The target is a DUF6286 domain-containing protein from Streptomyces.

Target sequence: MEAGAGAGAGAGVAVRAGIDRTSAGLVLRDRAMEVPGVRSARVEVGRRRVRARALAHFRDLDEVRADLDAALHEGIRQLGLARRPALSVRVRRSAKSKG

Starting antibody Fv, numbered sequentially along each chain: VH: QVQLVQSGAEVKKPGASVKVSCKASGYTFIYDVMHWVRQAPGQGLEWMGRILVKIGSTKYAPRLQDRVTMTRDTSTSTVYMELSSLRSEDTAVYYCARMRYKRLVGDYWGQGTTVTVSS VL: DVVMTQSPLSLPVTLGQPASISCKSSQSYDDDEGLEFLNWFQQRPGQSPRRLIYEISNRASGVPDRFSGSGSGTDFTLKISRVEAEDVGVYYCMQQLEWPYTFGQGTRLEIK

A model of the two together, with the target as the first chain:
Amino acid sequence: MEAGAGAGAGAGVAVRAGIDRTSAGLVLRDRAMEVPGVRSARVEVGRRRVRARALAHFRDLDEVRADLDAALHEGIRQLGLARRPALSVRVRRSAKSKG
Amino acid sequence: QVQLVQSGAEVKKPGASVKVSCKASGYTFIYDVMHWVRQAPGQGLEWMGRILVKIGSTKYAPRLQDRVTMTRDTSTSTVYMELSSLRSEDTAVYYCARMRYKRLVGDYWGQGTTVTVSS
Amino acid sequence: DVVMTQSPLSLPVTLGQPASISCKSSQSYDDDEGLEFLNWFQQRPGQSPRRLIYEISNRASGVPDRFSGSGSGTDFTLKISRVEAEDVGVYYCMQQLEWPYTFGQGTRLEIK
Repeated sequence: MEAGAGAGAGAGVAVRAGIDRTSAGLVLRDRAMEVPGVRSARVEVGRRRVRARALAHFRDLDEVRADLDAALHEGIRQLGLARRPALSVRVRRSAKSKG
Repeated sequence: QVQLVQSGAEVKKPGASVKVSCKASGYTFIYDVMHWVRQAPGQGLEWMGRILVKIGSTKYAPRLQDRVTMTRDTSTSTVYMELSSLRSEDTAVYYCARMRYKRLVGDYWGQGTTVTVSS
Repeated sequence: DVVMTQSPLSLPVTLGQPASISCKSSQSYDDDEGLEFLNWFQQRPGQSPRRLIYEISNRASGVPDRFSGSGSGTDFTLKISRVEAEDVGVYYCMQQLEWPYTFGQGTRLEIK
């Protein structure tokens, strides 16, 4: 969604003027990929929430999730998204192989 | 401004318990991973464990896991470390520390709480 | 537990001269993922510790550029290019790769 006029409260609350939800998702995905142990990530920016799913290769998954929570919270602030989007983070071990 | 403020010094007898508090301010507490580190007089740093504030999940150093309990109270932005069955070798300064992974924000450490165990 | 061994344990240095502190881990980190988990901390007299270096070679916010870290495998080094009076204190390496997290014994840096 391209914002031409005033991103306001409500449905546009998670998106700054000049950046759409897909682009915000890609920026936040890049932020998630900086967290040690994250092998891959997908971030979806919706109207009321940001949903992140990550596959981790090593590290304690609960610590990876805590790092993702912090990183994505900060990324949302930096993008100028809504003041209070619900952030949901799910982390799983890589399912590709045993080992 | 980020601050971690710990409770005051304690003097305890062997066999007692101590509970040290660490109150956070100036940032979003719920996303924290809070570590506890202690330092006996003239000695180095020993990692004790950590708590994930959001879910309350803990991991403890194996040497201490039978005696240490870490908890949090999100309504007061406070974490606690309780060490039971105190011995003289537990005499130390106890620190809470917010150790972020990210290079964008520096670490924050509490001022330390001196616990003295003496008979 | 991963043992982190520092040398020297005591390091007297003349002001303005370089200093170098070694840290060896009992576990090898031969791939790039292992490199992200070695940290250096400084503890000035009477103060709480602070992180100087994360992920082997990255300076933490507010740390002067005279501090640098390097290393790979089991061998890691903290260098101070020109020691200043405020650098007096104890320096610790720390690994965060394997539970429990562990510190080196510390290196006490003093001015001659």

All structures and binding outcomes here are computed predictions, not measurements.

What happens if we mutate heavy-chain tyrosine 31 to lysine and lysine 59 to arginine, plus light-chain phenylalanine 37 to tyrosine? The variant ranks worse than our baseline, the starting design. Tyr31 lay against target Asp69, Ala70 and His73, Lys59 paired with target Asp60, and Phe37 covered target Pro36, Phe58 and Arg59. No reliable pose emerges to show which change matters.

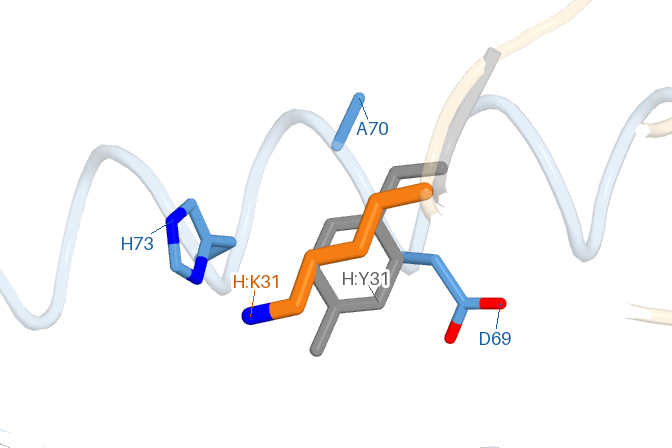
Heavy-chain tyrosine 31 (gray) to lysine (orange), overlaid on the earlier pose beside target Asp69, Ala70 and His73 (blue). Dashes in these pictures mark polar contacts in a single prediction; some don't hold up in repeat predictions, and the text doesn't count them.

How about light-chain leucine 35 to arginine alone? Computed binding goes up, and this becomes the baseline. Neither side chain steadily touches the target, and light-chain Glu33 loses its packing against target Phe58, so the contacts leave the gain unexplained.

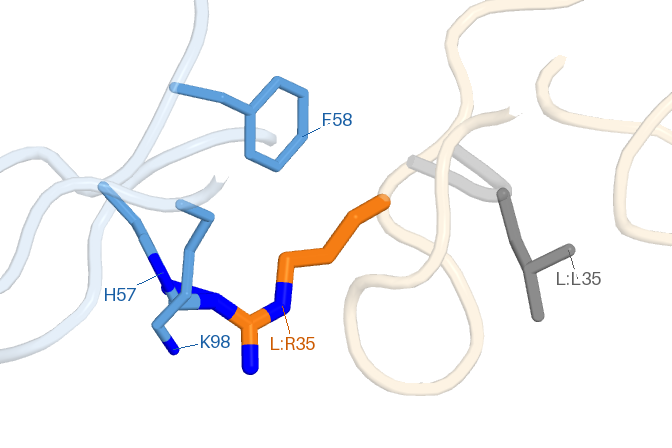
Light-chain leucine 35 to arginine, overlaid near target His57 and Phe58.

What follows from heavy-chain lysine 102 to leucine, with light-chain aspartate 32 to proline and glutamate 33 to aspartate? Predicted affinity is about the same, so the baseline stays. None of the old residues held a steady contact. Leu102 now meets target Val35, Asp67 and Ala71, and Pro32 meets target His57: extra contacts need not improve a ranking.

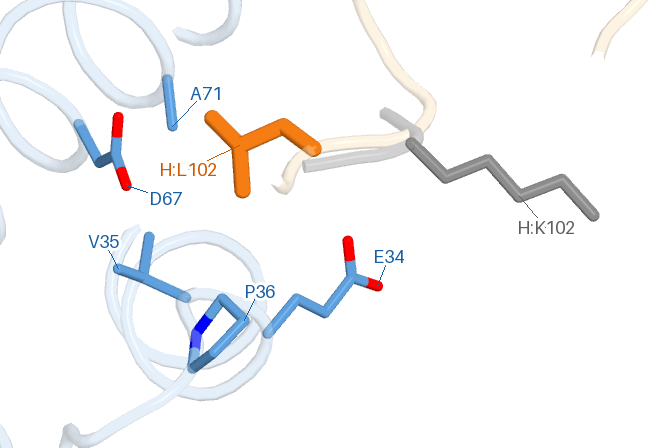
Heavy-chain lysine 102 to leucine, with target Val35, Asp67 and Ala71.

Suppose we change heavy-chain tyrosine 31 to leucine, tyrosine 101 to leucine and leucine 104 to glycine? The predicted loss is large. Tyr31 and Leu104 rested on the target helix around Ala70, and Tyr101 on target Val35 and Pro36. Shrinking all three may remove too much packing at once, though the new pose is uncertain.

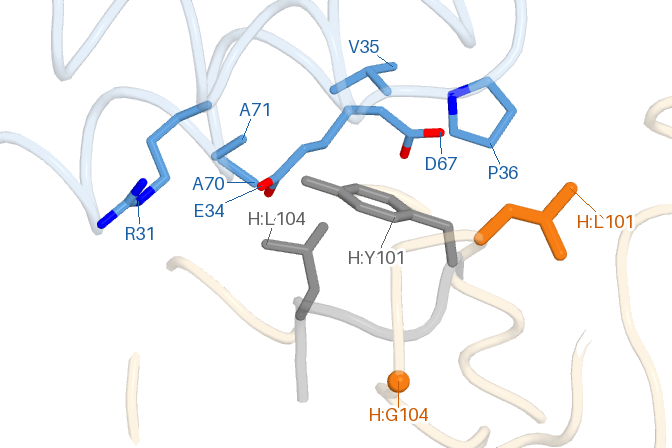
Heavy-chain tyrosine 101 to leucine and leucine 104 to glycine, with target Val35, Pro36, Ala70 and Ala71.

And heavy-chain leucine 52 to phenylalanine, arginine 103 to aspartate and leucine 104 to tyrosine? This ranks far worse and cannot be placed with confidence. The leucines touched target Asp62, Ala70 and Ala71, while Arg103 paired with target Glu34. Aspartate could repel that glutamate, or the rings could crowd the helix.

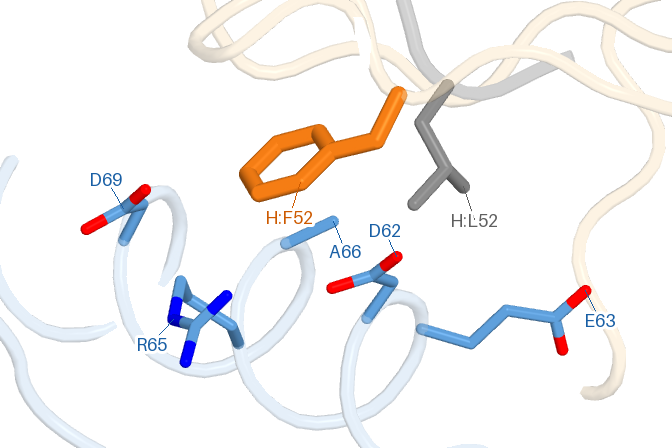
Heavy-chain leucine 52 to phenylalanine, with target Asp62 and Glu63.

Where do heavy-chain lysine 54 to aspartate and tyrosine 101 to isoleucine, plus light-chain leucine 97 to valine, take us? Computed binding goes down, without a dependable pose. Lys54 formed a salt bridge with target Asp69, so reversing its charge is one suspect. Tyr101 and Leu97 also supplied packing, on the target loops at Pro36 and Phe58.

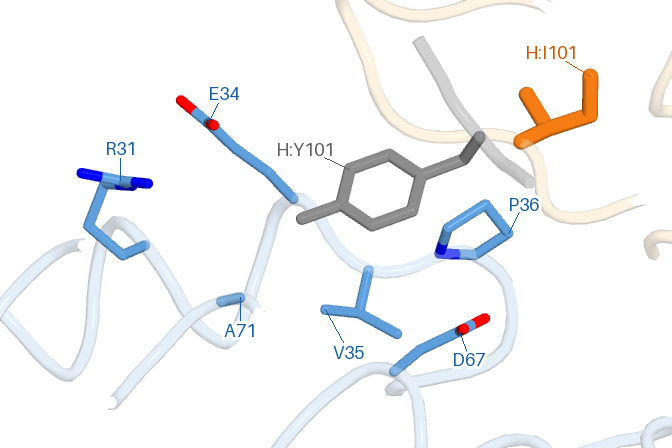
Heavy-chain tyrosine 101 to isoleucine, with target Val35 and Pro36.

What about heavy-chain arginine 50 to glutamine and arginine 100 to histidine, with light-chain leucine 97 to isoleucine? Predicted affinity is far lower. Arg50 bridged to target Asp60 and Glu63, and Arg100 to target Asp67. The pose is unresolved, but largely neutral replacements probably suit this acidic surface poorly.

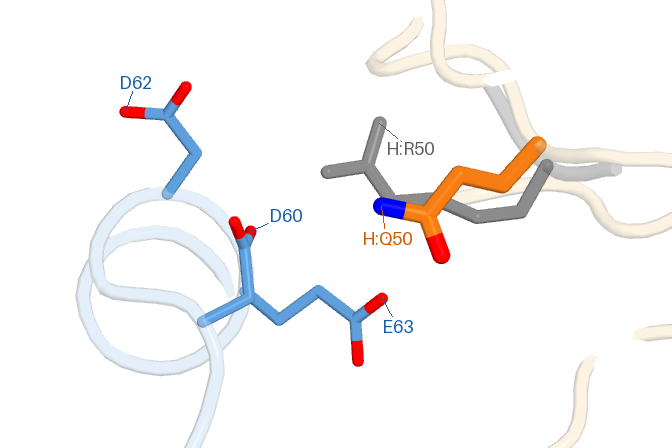
Heavy-chain arginine 50 to glutamine, overlaid near target Asp60, Asp62 and Glu63.

How do heavy-chain leucine 52 to isoleucine and valine 105 to phenylalanine fare with light-chain aspartate 32 to proline? They bring a large predicted gain, and all enter the baseline. Ile52 keeps target Asp62 and adds Glu63, while Phe105 reaches target Ala70, where valine had no steady contact. Pro32 has none either, but neighboring Asp31 now meets target Phe58. A closer fit may be responsible, though no mutation is isolated.

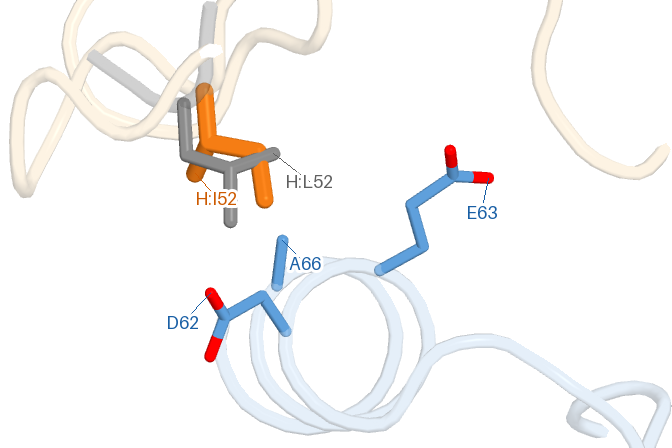
Heavy-chain leucine 52 to isoleucine, with target Asp62, Glu63 and Ala66.

What would you expect from heavy-chain leucine 104 to threonine, with light-chain aspartate 31 to glutamate and glycine 34 to aspartate? The variant ranks far worse. Leu104 touched target Ala71, while Asp31 and, faintly, Gly34 touched target Phe58. Replacing glycine might distort the light-chain loop, but there is no trustworthy pose to check.

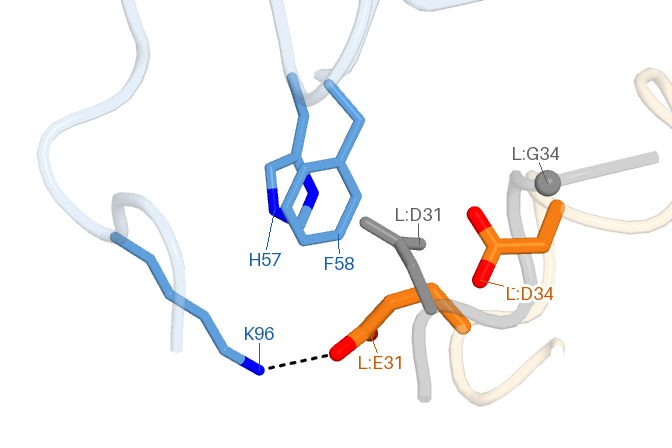
Light-chain aspartate 31 to glutamate and glycine 34 to aspartate, with target His57 and Phe58.

What if we combine heavy-chain serine 57 to tyrosine with light-chain aspartate 31 to alanine and tyrosine 101 to phenylalanine? Computed binding drops sharply, leaving the pose uncertain. Phenylalanine lacks the hydroxyl that presumably made light-chain Tyr101's hydrogen bond to target Glu63. Extra bulk near target Asp62, or less packing on Phe58, could also contribute.

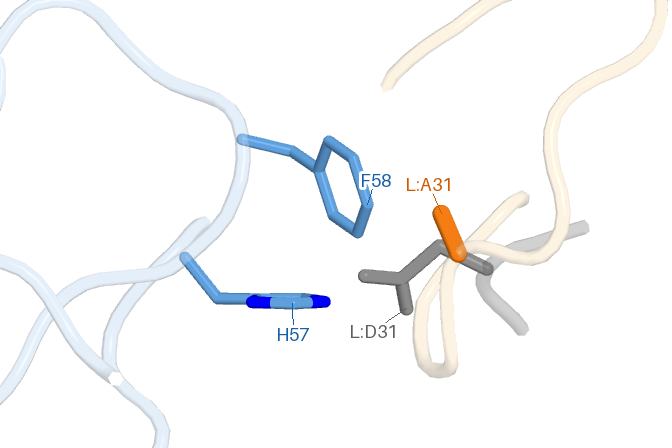
Light-chain aspartate 31 to alanine, with target His57 and Phe58.

How does the design respond to heavy-chain valine 33 to isoleucine and lysine 102 to leucine, plus light-chain glutamate 33 to aspartate? It ranks better and becomes the baseline. Valine only grazed target Ala66, whereas the larger Ile33 packs against both Ala66 and Glu63, plausibly filling a gap. Light-chain position 33 moves from target Phe58 to His57, and Leu102 has no steady contact. Those two mutations appeared earlier without a predicted gain, but on a different baseline.

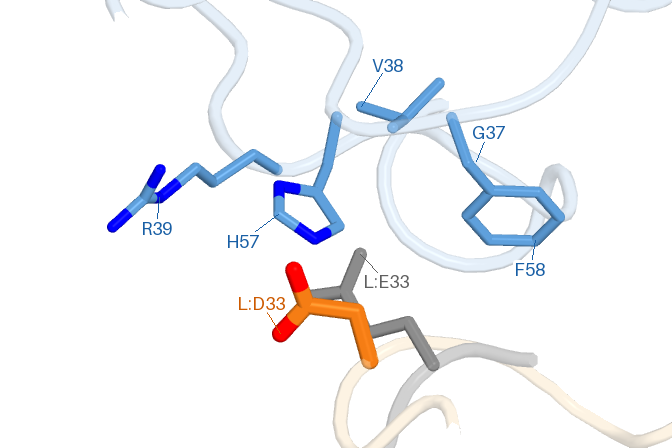
Light-chain glutamate 33 to aspartate, with target Arg39, His57 and Phe58.

What comes of heavy-chain isoleucine 33 to asparagine and tyrosine 101 to asparagine, with light-chain phenylalanine 37 to arginine? This is expected to be a far weaker binder. Asn33 merely brushes the target helix, and Asn101 keeps target Pro36 but loses Val35 and Asp67. Arg37 leaves Pro36 and puts positive charge beside target Arg59, suggesting repulsion on top of lost packing.

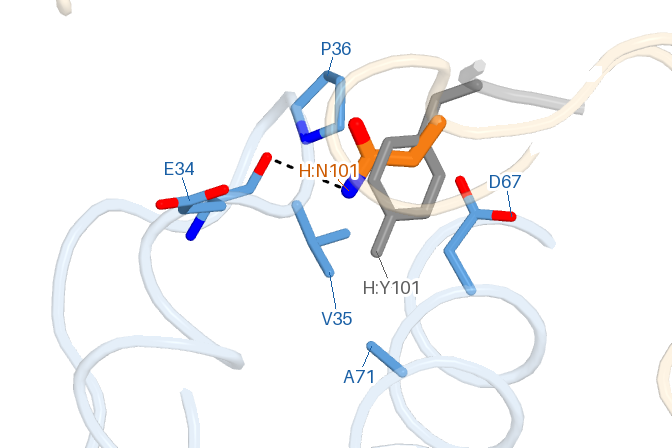
Heavy-chain tyrosine 101 to asparagine, with target Val35, Pro36 and Asp67.

And heavy-chain isoleucine 52 to histidine and serine 57 to lysine, with light-chain aspartate 31 to valine? Predicted affinity is much lower. Lys57 trades a hydrogen bond for a salt bridge with target Asp62, and Val31 rests on target Phe58. However, heavy-chain positions 50 and 52 stop packing against target Glu63, and heavy-chain Ile55 leaves Asp62. The new charge pair apparently cannot compensate.

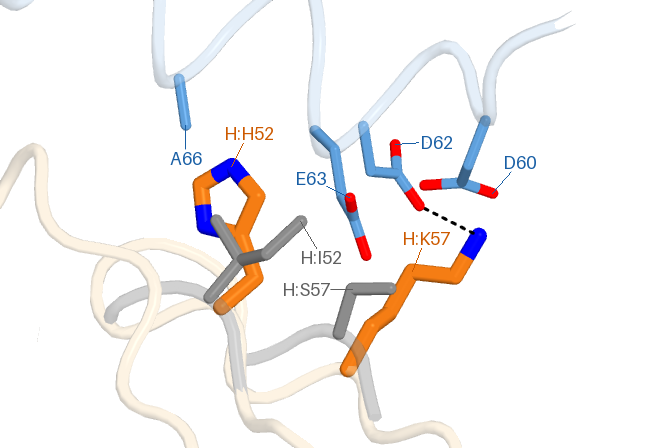
Heavy-chain isoleucine 52 to histidine and serine 57 to lysine, with target Asp62 and Glu63.

What do heavy-chain arginine 50 to lysine, leucine 104 to valine and phenylalanine 105 to methionine do? They cause a large predicted loss. Lys50 preserves the salt bridges to target Asp60 and Glu63. Val104, though, gives up target Arg31, Ala71 and Glu74, and Met105 only skims target Ala70, so thinner helix packing seems the likelier cause.

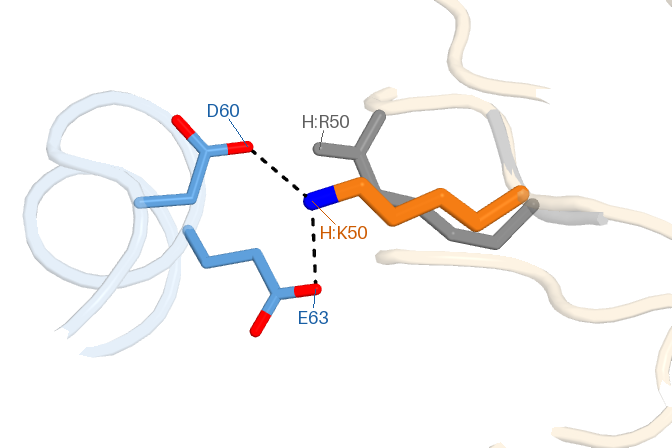
Heavy-chain arginine 50 to lysine, with target Asp60 and Glu63.

Suppose we take heavy-chain tyrosine 31 to leucine, arginine 100 to threonine and leucine 104 to glycine? Computed binding is essentially unchanged, and the baseline stands. Leu31 retains target Ala70 and His73, but Thr100 loses the bridge to target Asp67 and Gly104 has no steady partner. The pose shifts, perhaps compensating: heavy-chain Leu102 reaches target Ala70 and Ala71, and heavy-chain Arg103 pairs with target Glu34.

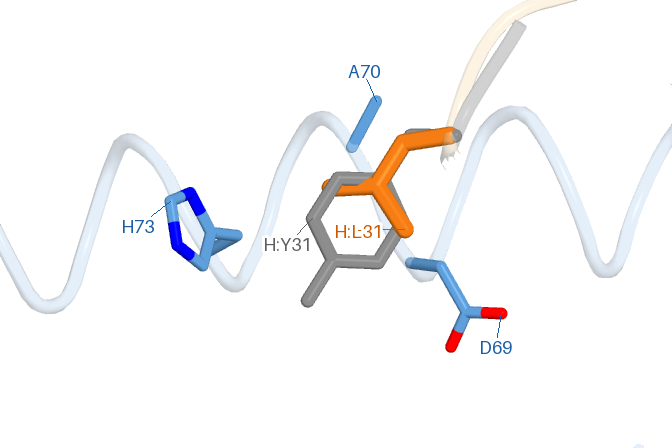
Heavy-chain tyrosine 31 to leucine, with target Asp69, Ala70 and His73.

How about heavy-chain tyrosine 31 to leucine and tyrosine 101 to leucine, with light-chain aspartate 31 to serine? Predicted affinity is higher, giving a new baseline. In a shifted pose, Leu31 holds target Ala70 and His73, Leu101 keeps target Pro36 while trading Val35 and Asp67 for Arg59, and Ser31 settles against target Phe58. Heavy-chain Lys59 also regains its bridge to target Asp60. Both leucines appeared earlier in a large predicted loss, alongside heavy-chain Gly104 on another baseline, so context seems to matter.

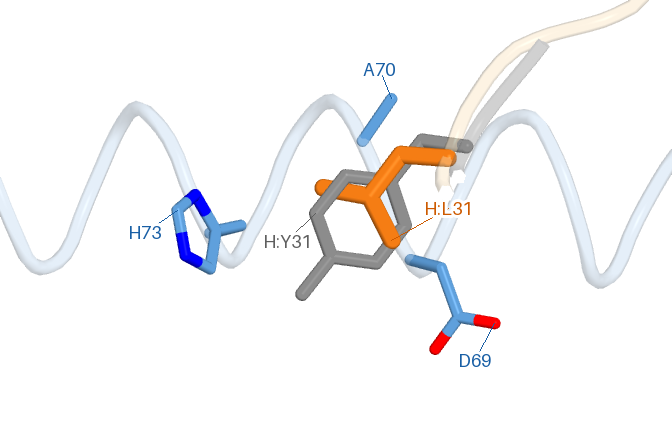
Heavy-chain tyrosine 31 to leucine, beside target Asp69, Ala70 and His73.

What happens with heavy-chain serine 57 to methionine and leucine 102 to tyrosine, plus light-chain arginine 35 to serine? The variant ranks worse. The pose moves and Met57 packs against target Asp62, but Tyr102 loses leucine's hold on target Val35 and Pro36, and Ser35 loses arginine's on Pro36. Uncovering this nonpolar patch may be the cost.

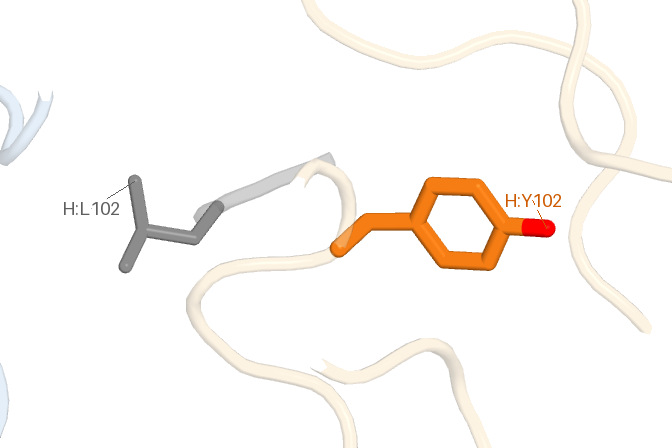
Heavy-chain leucine 102 to tyrosine, overlaid on the new pose, with no target residue near enough to draw.

And heavy-chain isoleucine 33 to alanine and phenylalanine 105 to tyrosine, with light-chain serine 31 to tryptophan? Computed binding falls steeply. Tyr105 adds a hydrogen bond to the backbone of target Ala70, and Trp31 stays on target Phe58. But Ala33 no longer reaches target Glu63 and Ala66, and heavy-chain Lys59 loses its salt bridge, losses that may outweigh the new bond.

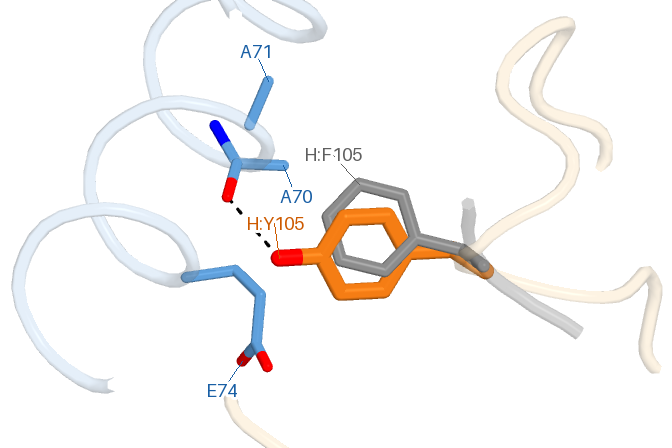
Heavy-chain phenylalanine 105 to tyrosine, with target Ala70, Ala71 and Glu74.

The best design is therefore the last baseline, which ranks far better than the start and has a confidently modelled interface. It carries heavy-chain Leu31, Ile33, Ile52, Leu101, Leu102 and Phe105, with light-chain Ser31, Pro32, Asp33 and Arg35.

Its sequence: VH: QVQLVQSGAEVKKPGASVKVSCKASGYTFILDIMHWVRQAPGQGLEWMGRIIVKIGSTKYAPRLQDRVTMTRDTSTSTVYMELSSLRSEDTAVYYCARMRLLRLFGDYWGQGTTVTVSS VL: DVVMTQSPLSLPVTLGQPASISCKSSQSYDSPDGREFLNWFQQRPGQSPRRLIYEISNRASGVPDRFSGSGSGTDFTLKISRVEAEDVGVYYCMQQLEWPYTFGQGTRLEIK

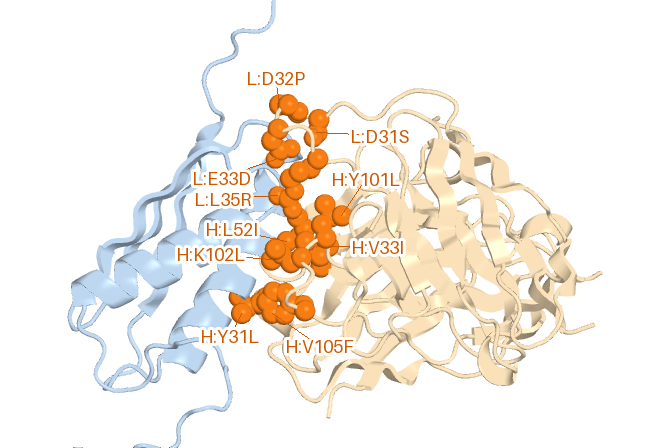
The final complex, with the target pale blue, the binder pale orange and the changed side chains as orange spheres.

What, then, does this target want? The predictions favor positive side chains facing its acids: heavy-chain Arg50, Lys54, Lys59 and Arg100 opposite target Asp60, Glu63, Asp67 and Asp69, with light-chain Tyr101 hydrogen bonding to Glu63. They favor nonpolar packing along the target helix from Asp62 to Glu74, through heavy-chain Leu31, Ile33, Ile52, Leu104 and Phe105. They also favor covering the target loops at Pro36 and Phe58, with heavy-chain Leu101 and Leu102 and light-chain positions 31 to 33, Arg35, Phe37 and Leu97.

The predictions argue against acids facing target acids, positive charge beside target Arg59, small or polar residues at heavy-chain position 33, and trimming heavy-chain positions 104 and 105 together. Because these mutations came in groups, each warning remains an inference.